# Fitting a minibinder to a VapC family toxin

This site on a bacterial VapC family toxin, from a type II toxin-antitoxin system, mixes hydrophobic and charged side chains across several helices. A binder must cover the oily groups without crowding them, while leaving the charges either water or a partner. All structures and binding effects described here are computed estimates that no experiment has tested.

Target sequence: MMILIDSNIIIYAASGKFPALVEWMAEQNLAVSAISVLEVLGYHKLHISEKKELENLFAQITVLYPGAEVFRLAIKLRQERRISIGDALIAATALNETIALATHNTVDFSWINGLEIIDPLKHEAH

Starting binder: RFFDDEEEFFEELEERFGDEPEAPELFREIREDRGLRAAVIATYDYRERREAGETPAEAWAAL

This is the structural model for those sequences.
Amino acid sequence: MMILIDSNIIIYAASGKFPALVEWMAEQNLAVSAISVLEVLGYHKLHISEKKELENLFAQITVLYPGAEVFRLAIKLRQERRISIGDALIAATALNETIALATHNTVDFSWINGLEIIDPLKHEAH
Amino acid sequence: RFFDDEEEFFEELEERFGDEPEAPELFREIREDRGLRAAVIATYDYRERREAGETPAEAWAAL
């Protein structure tokens, strides 16, 4: 089953600080929104080595591009609550594809009806 | 850069949804939200460059 990952999960994986996250990602069928690709590649705190790893990842992973229905859903979400463009498009992509969203920022998305949320970092709670 | 004039871009984008009955209002709403406007332009520029064979790094640098 395909799982959509958000921008922060991608940045965390590239940081080298979350080996269990990377192992989890290797076990999944992953997709990423084109908006997340742009957010991540434009993130000012990435080192050059991290950017190179991310470029390789984006060459191999399914990238989902927003069509009309994704934009309609994102507009609807932005009318319901204050939500960033990126988060609205990511959530709308997961809703439109009927797939789960993997995020550590679960509170930001938990209000969205019909969206399945997975926190791939929560297994580190001891 | 594939899209030099943002207004021309939205006219062409709207034509891609020409059979969609809600497309005119959708694209009006996108144009009026400056953040959403920018995101739409960037994603379609990126897509076209990737489809033309550019790497993720090349496509991003060109935006």

The 63-residue helical starting design has no reliably modelled position on the target. It serves as the current lead until a mutant outperforms it.

1. Arg16→Glu, Phe17→Val and Thr43→Ser are together predicted to boost binding. The binder now adopts a defined pose. On helix 1, Glu16 and Val17 touch target Ala68 and make backbone hydrogen bonds to target Arg72, while Ser43 on helix 3 meets target Ala34. Less bulk, and less positive charge near that arginine, may help, though the effects cannot be separated. All three substitutions are kept.

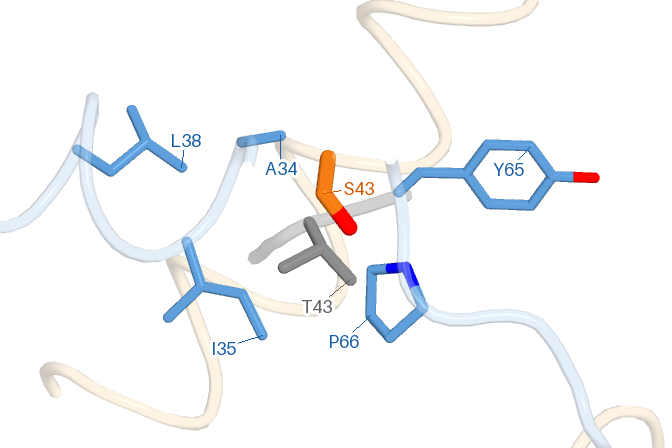
Thr43→Ser, with the old side chain in gray, the new in orange, and target Ala34, Ile35, Leu38, Tyr65 and Pro66 in blue. In every panel, a dashed line is a polar contact in that particular model; the text counts only contacts that most of the models share.

2. Leu13→Tyr with Val17→Phe is predicted to diminish binding sharply, and the pair is discarded. In the current lead, both helix 1 positions rest against target Phe71, but the mutant cannot be placed reliably. Two larger rings may overcrowd this spot.

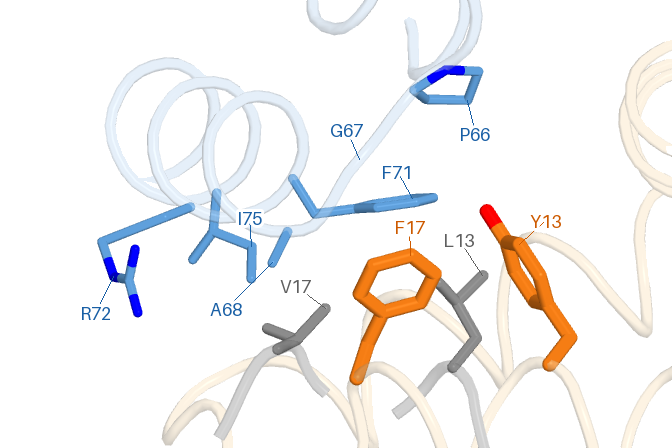
Val17→Phe and Leu13→Tyr near target Ala68, Phe71 and Arg72.

3. Ala42→Gly boosts predicted binding and joins the current lead. The alanine on helix 3 leans on target Leu38, which glycine only grazes. Since glycine usually destabilizes helices, the gain is surprising. Removing the methyl group may let neighboring residues settle better.

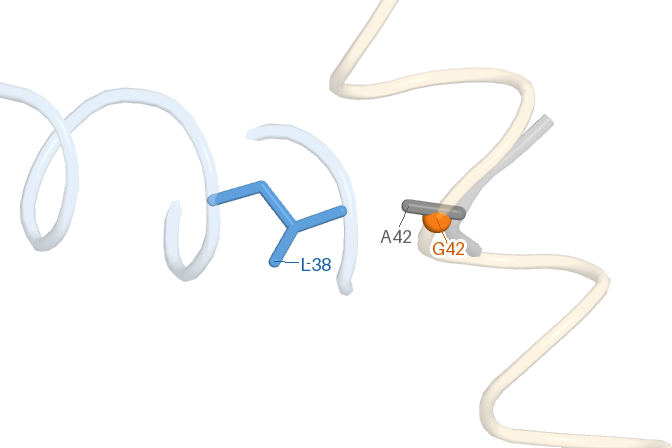
Ala42→Gly beside target Leu38.

4. Glu22→Gly, Ile30→Leu and Val40→Ile leave predicted binding about the same and are not adopted. Loop position 22 loosens its contact with target Gln79. Position 30 gives up target Phe71 as position 40 reaches it, so gains and losses may cancel.

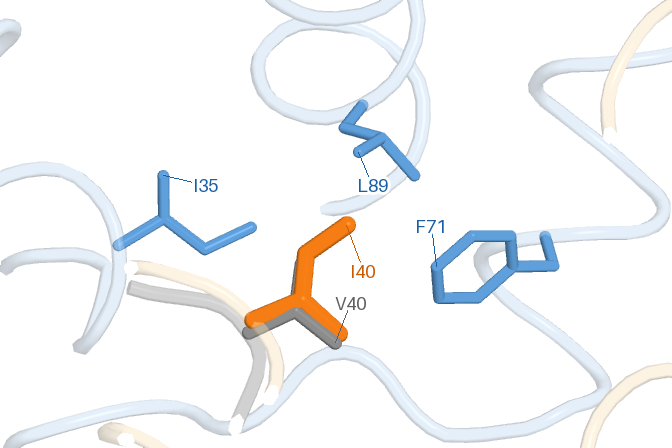
Val40→Ile with target Ile35, Phe71 and Leu89.

5. Combining Leu26→Ala, Ser43→Lys and Trp60→Ile is predicted to diminish binding greatly, so the current lead stands. Binder Leu26 normally covers target Phe71, Ile75 and Ile85, and binder Trp60 covers target Val37, Leu38 and Phe58. The mutant has no dependable pose, plausibly because it shrinks both hydrophobic anchors and puts a long, charged chain beside target Ala34.

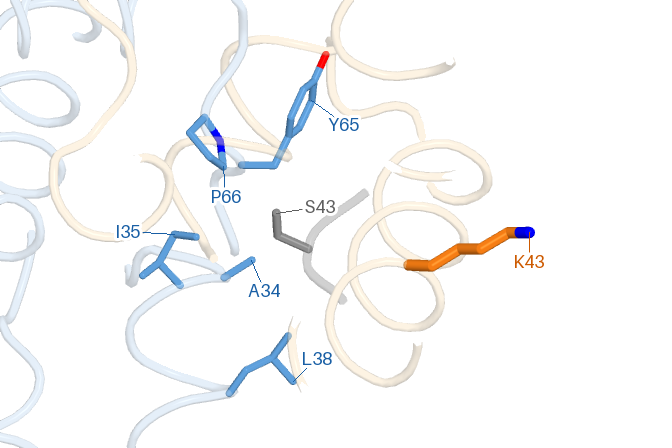
Ser43→Lys, overlaid on the earlier design's pose, near target Ala34, Ile35 and Tyr65.

6. Glu12→Tyr, Glu22→Gly and Leu26→Phe are predicted to boost binding, and all are carried forward. On helix 2, Phe26 keeps the leucine's partners and adds target Ala74, Arg78 and Leu89. Binder Tyr12 makes no lasting contact and Gly22 only brushes the target. Better filling of the pocket by the ring is thus a likely explanation, though it is not tested alone.

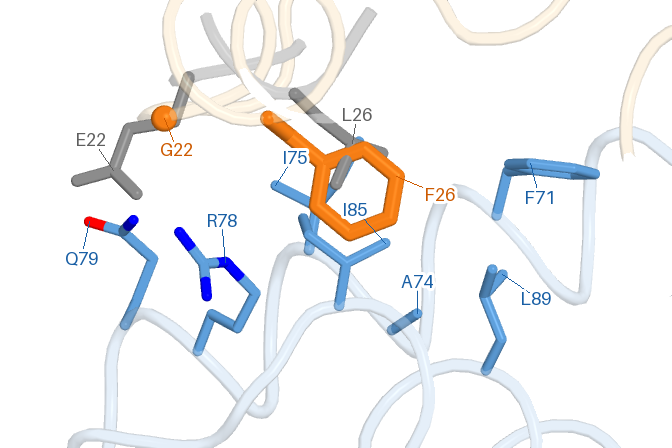
Leu26→Phe and Glu22→Gly with target Phe71, Ile75, Arg78, Gln79 and Ile85.

7. On its own, Val40→Ile diminishes predicted binding, and valine stays. The extra carbon reaches target Ile35, but nearby binder Tyr44 loses its contact with target Gly67 and its hydrogen bond to the backbone of target Ala68. Added bulk seems to disturb the seating of helix 3.

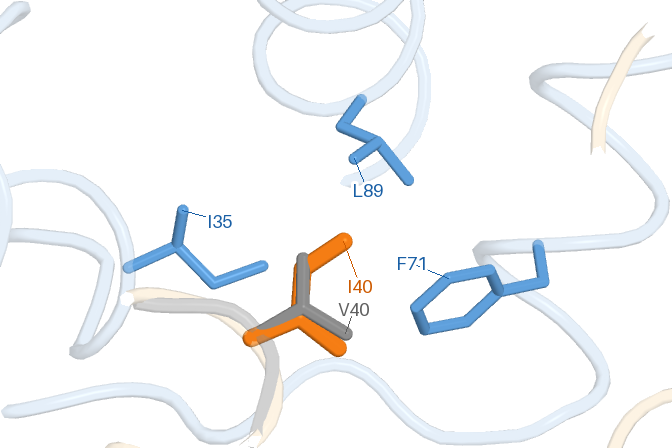
Val40→Ile among target Ile35, Phe71 and Leu89.

8. The mutant with Val17→Tyr, Ala39→Arg and Tyr44→Val is predicted to diminish binding severely and is set aside. Binder Tyr17 gains a hydrogen bond to the backbone of target Ala68, but position 44 loses its own, along with all steady contact. Binder Arg39 lies against target Glu39 without forming a salt bridge and no longer touches target Ile35. These losses may outweigh the gains.

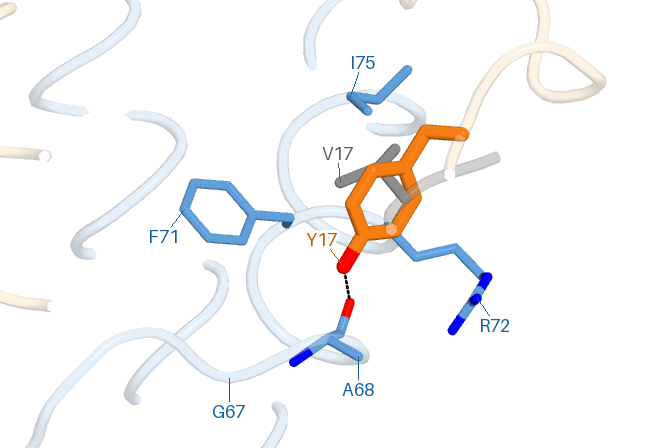
Val17→Tyr near target Ala68, Phe71 and Arg72.

9. With Leu13→Asn, Ser43→Trp and Trp60→Val, predicted binding diminishes, and none is kept. Binder Trp43 adds contacts with target Tyr65 and Pro66, but on helix 4, Val60 reaches only target Leu41. Removing that large ring, or setting polar asparagine against target Phe71, may cost more than the new tryptophan returns.

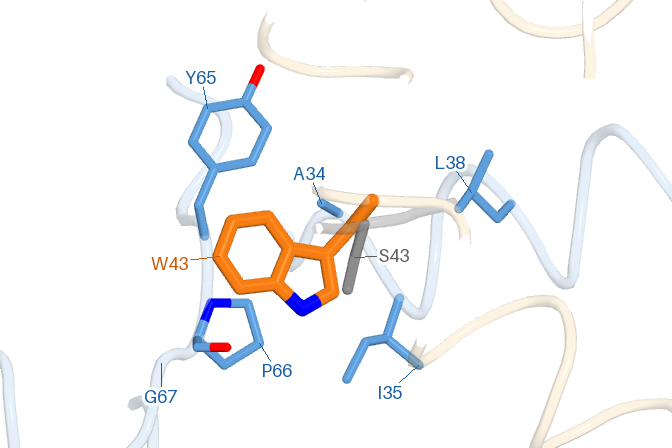
Ser43→Trp with target Ala34, Tyr65 and Pro66.

10. Glu6→Asp and Ile30→Leu are predicted to boost binding strongly, and this mutant becomes the current lead. Position 6 remains off the interface, and position 30 touches target Ile85 as before. Elsewhere, binder Tyr46 gains target Val37 and Leu38, while other contacts lapse. Leucine suits a helix better than isoleucine, and Val40→Ile may have masked that benefit in mutant 4, but the contacts do not explain so large a gain.

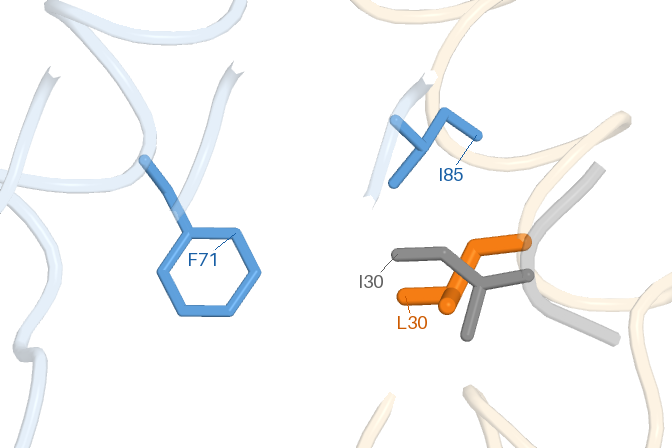
Ile30→Leu beside target Phe71 and Ile85.

11. Phe26→Leu, Glu29→Arg and Ser43→Leu greatly diminish predicted binding and are rejected. No trustworthy pose remains. In the current lead, Glu29 on helix 2 forms a salt bridge with target Arg78, so the reversal probably brings repulsion. A smaller residue at 26 and a larger one at 43 may add to the damage.

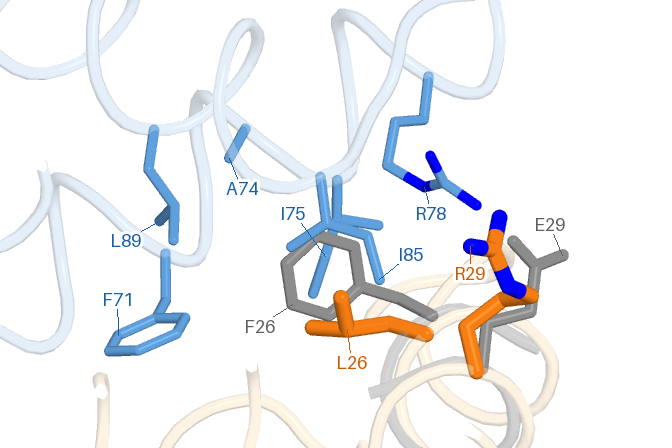
Phe26→Leu and Glu29→Arg with target Phe71, Ile75, Arg78 and Ile85.

12. Phe26→Ile, Ala39→Leu and Ala57→Arg make little difference to predicted binding, leaving the current lead in place. Binder Ile26 fills less of the pocket, whereas Leu39 settles against target Ile35, Leu38 and Glu39, perhaps in compensation. Binder Arg57 still touches target Glu55 but approaches the like charge of target Lys52.

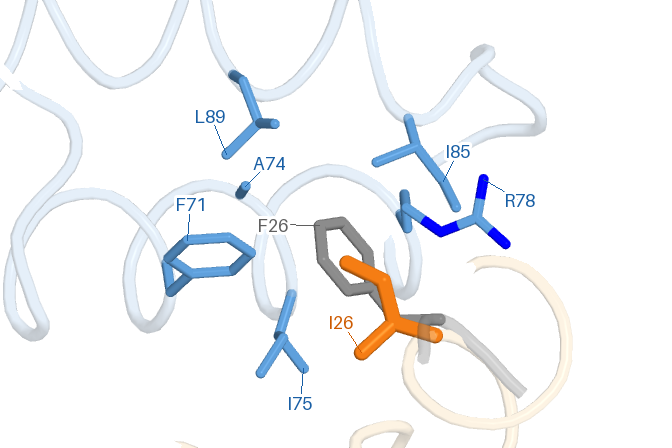
Phe26→Ile near target Phe71, Ile75, Arg78 and Ile85.

13. Tyr46→Phe is predicted to diminish binding, so tyrosine is retained. Without its hydroxyl, this helix 3 ring keeps target Tyr65 but loses target Val37 and Leu38. Binder Pro56 and Ala57 also part from target Glu55. The hydroxyl shows no hydrogen bond to the target, so it may instead help position the ring.

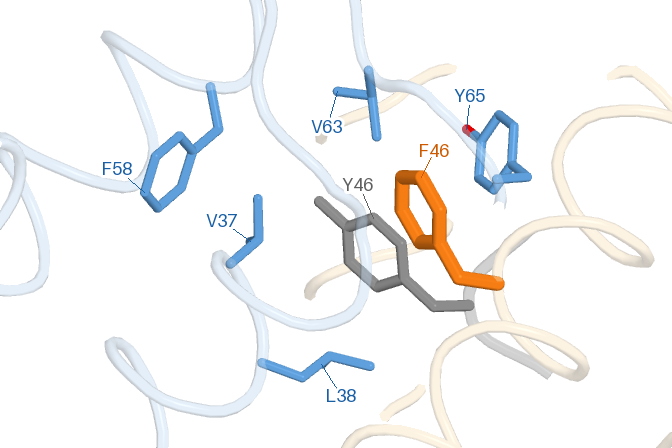
Tyr46→Phe with target Val37, Leu38 and Tyr65.

14. Pairing Glu29→Val with Pro56→Tyr diminishes predicted binding steeply, and both are dropped. Binder Val29 still touches target Ile85 but cannot form the salt bridge to target Arg78. On helix 4, proline fits against target Glu55, Phe58 and Ala59, of which tyrosine keeps only Phe58. Either loss could be responsible.

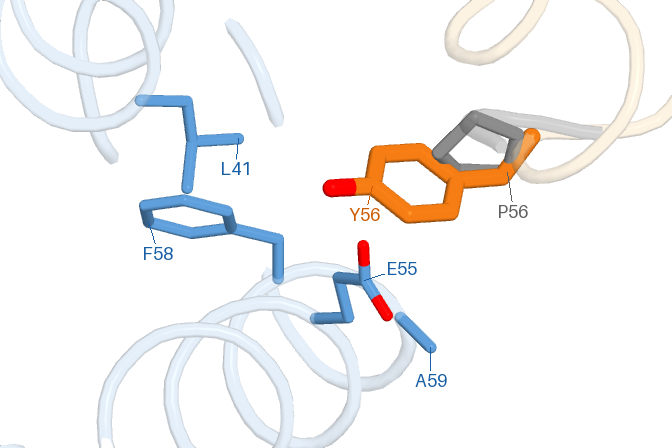
Pro56→Tyr, with the old binder overlaid on the new pose, near target Glu55, Phe58 and Ala59.

15. Phe27→Asp, Glu29→Ile and Ala57→Tyr are predicted to diminish binding by a wide margin and go no further. The mutant lacks a well-defined pose. It again removes the acidic partner of target Arg78, and it also puts charge near target Phe71 and Ile75 and bulk beside target Glu55. Any of these may contribute.

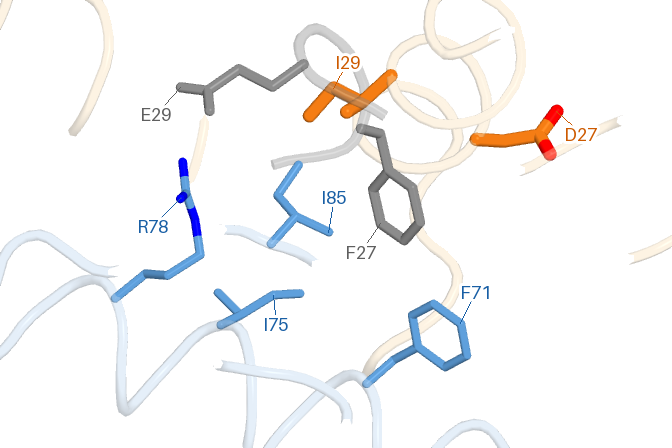
Glu29→Ile and Phe27→Asp, overlaid on the earlier design's pose, with target Phe71, Ile75, Arg78 and Ile85.

16. Phe26→Trp leaves predicted binding essentially unchanged, and phenylalanine stays. Tryptophan touches the same target residues, while binder Leu36 picks up target Leu89. The pocket appears to accept a larger ring without rewarding it.

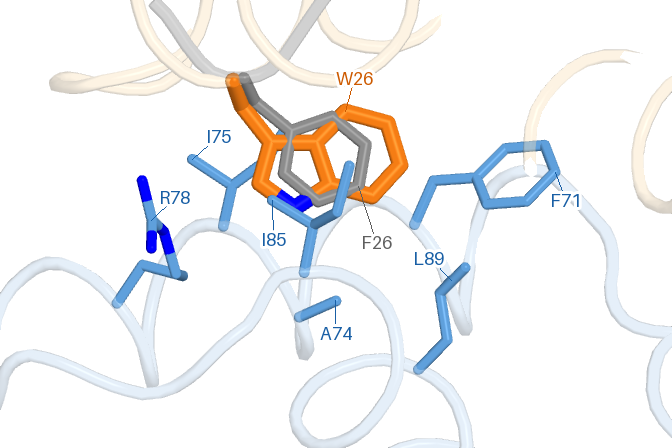
Phe26→Trp among target Phe71, Ala74, Ile75, Arg78, Ile85 and Leu89.

The best design overall is mutant 10, which has a confidently modelled interface and is predicted to bind far better than the start. It carries Glu6→Asp, Glu12→Tyr, Arg16→Glu, Phe17→Val, Glu22→Gly, Leu26→Phe, Ile30→Leu, Ala42→Gly and Thr43→Ser.

Final sequence: RFFDDDEEFFEYLEEEVGDEPGAPEFFRELREDRGLRAAVIGSYDYRERREAGETPAEAWAAL

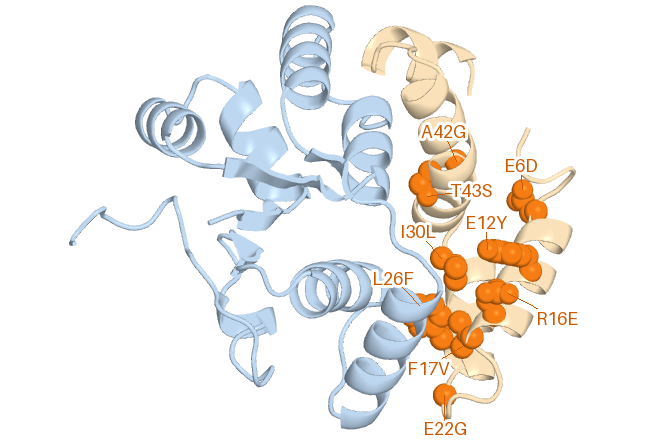
The final complex, with the target in pale blue, the binder in pale orange and side chains that differ from the start as orange spheres.

The predictions favor a binder that covers two hydrophobic patches. Around target Phe71, Ile75 and Ile85, they favor an aromatic ring at binder position 26, although isoleucine is tolerated alongside other substitutions. Aliphatic binder residues Leu13, Leu30 and Val40 support it. At the rim, an acid at binder position 29 pairs with target Arg78, and binder Glu16 and Val17 meet target Arg72. Around target Val37, Leu38, Phe58 and Tyr65, the preferred binder residues are Tyr46 with its hydroxyl, compact Pro56 and broad Trp60.

Along helix 3, the predictions favor modest size at Val40, Gly42 and Ser43. Single substitutions argue against enlarging binder position 40 or removing the hydroxyl at 46. Combined substitutions argue, less directly, against large rings at 13 and 17, bulk at 43, losing the acid at 29, and shrinking Tyr44 or Trp60.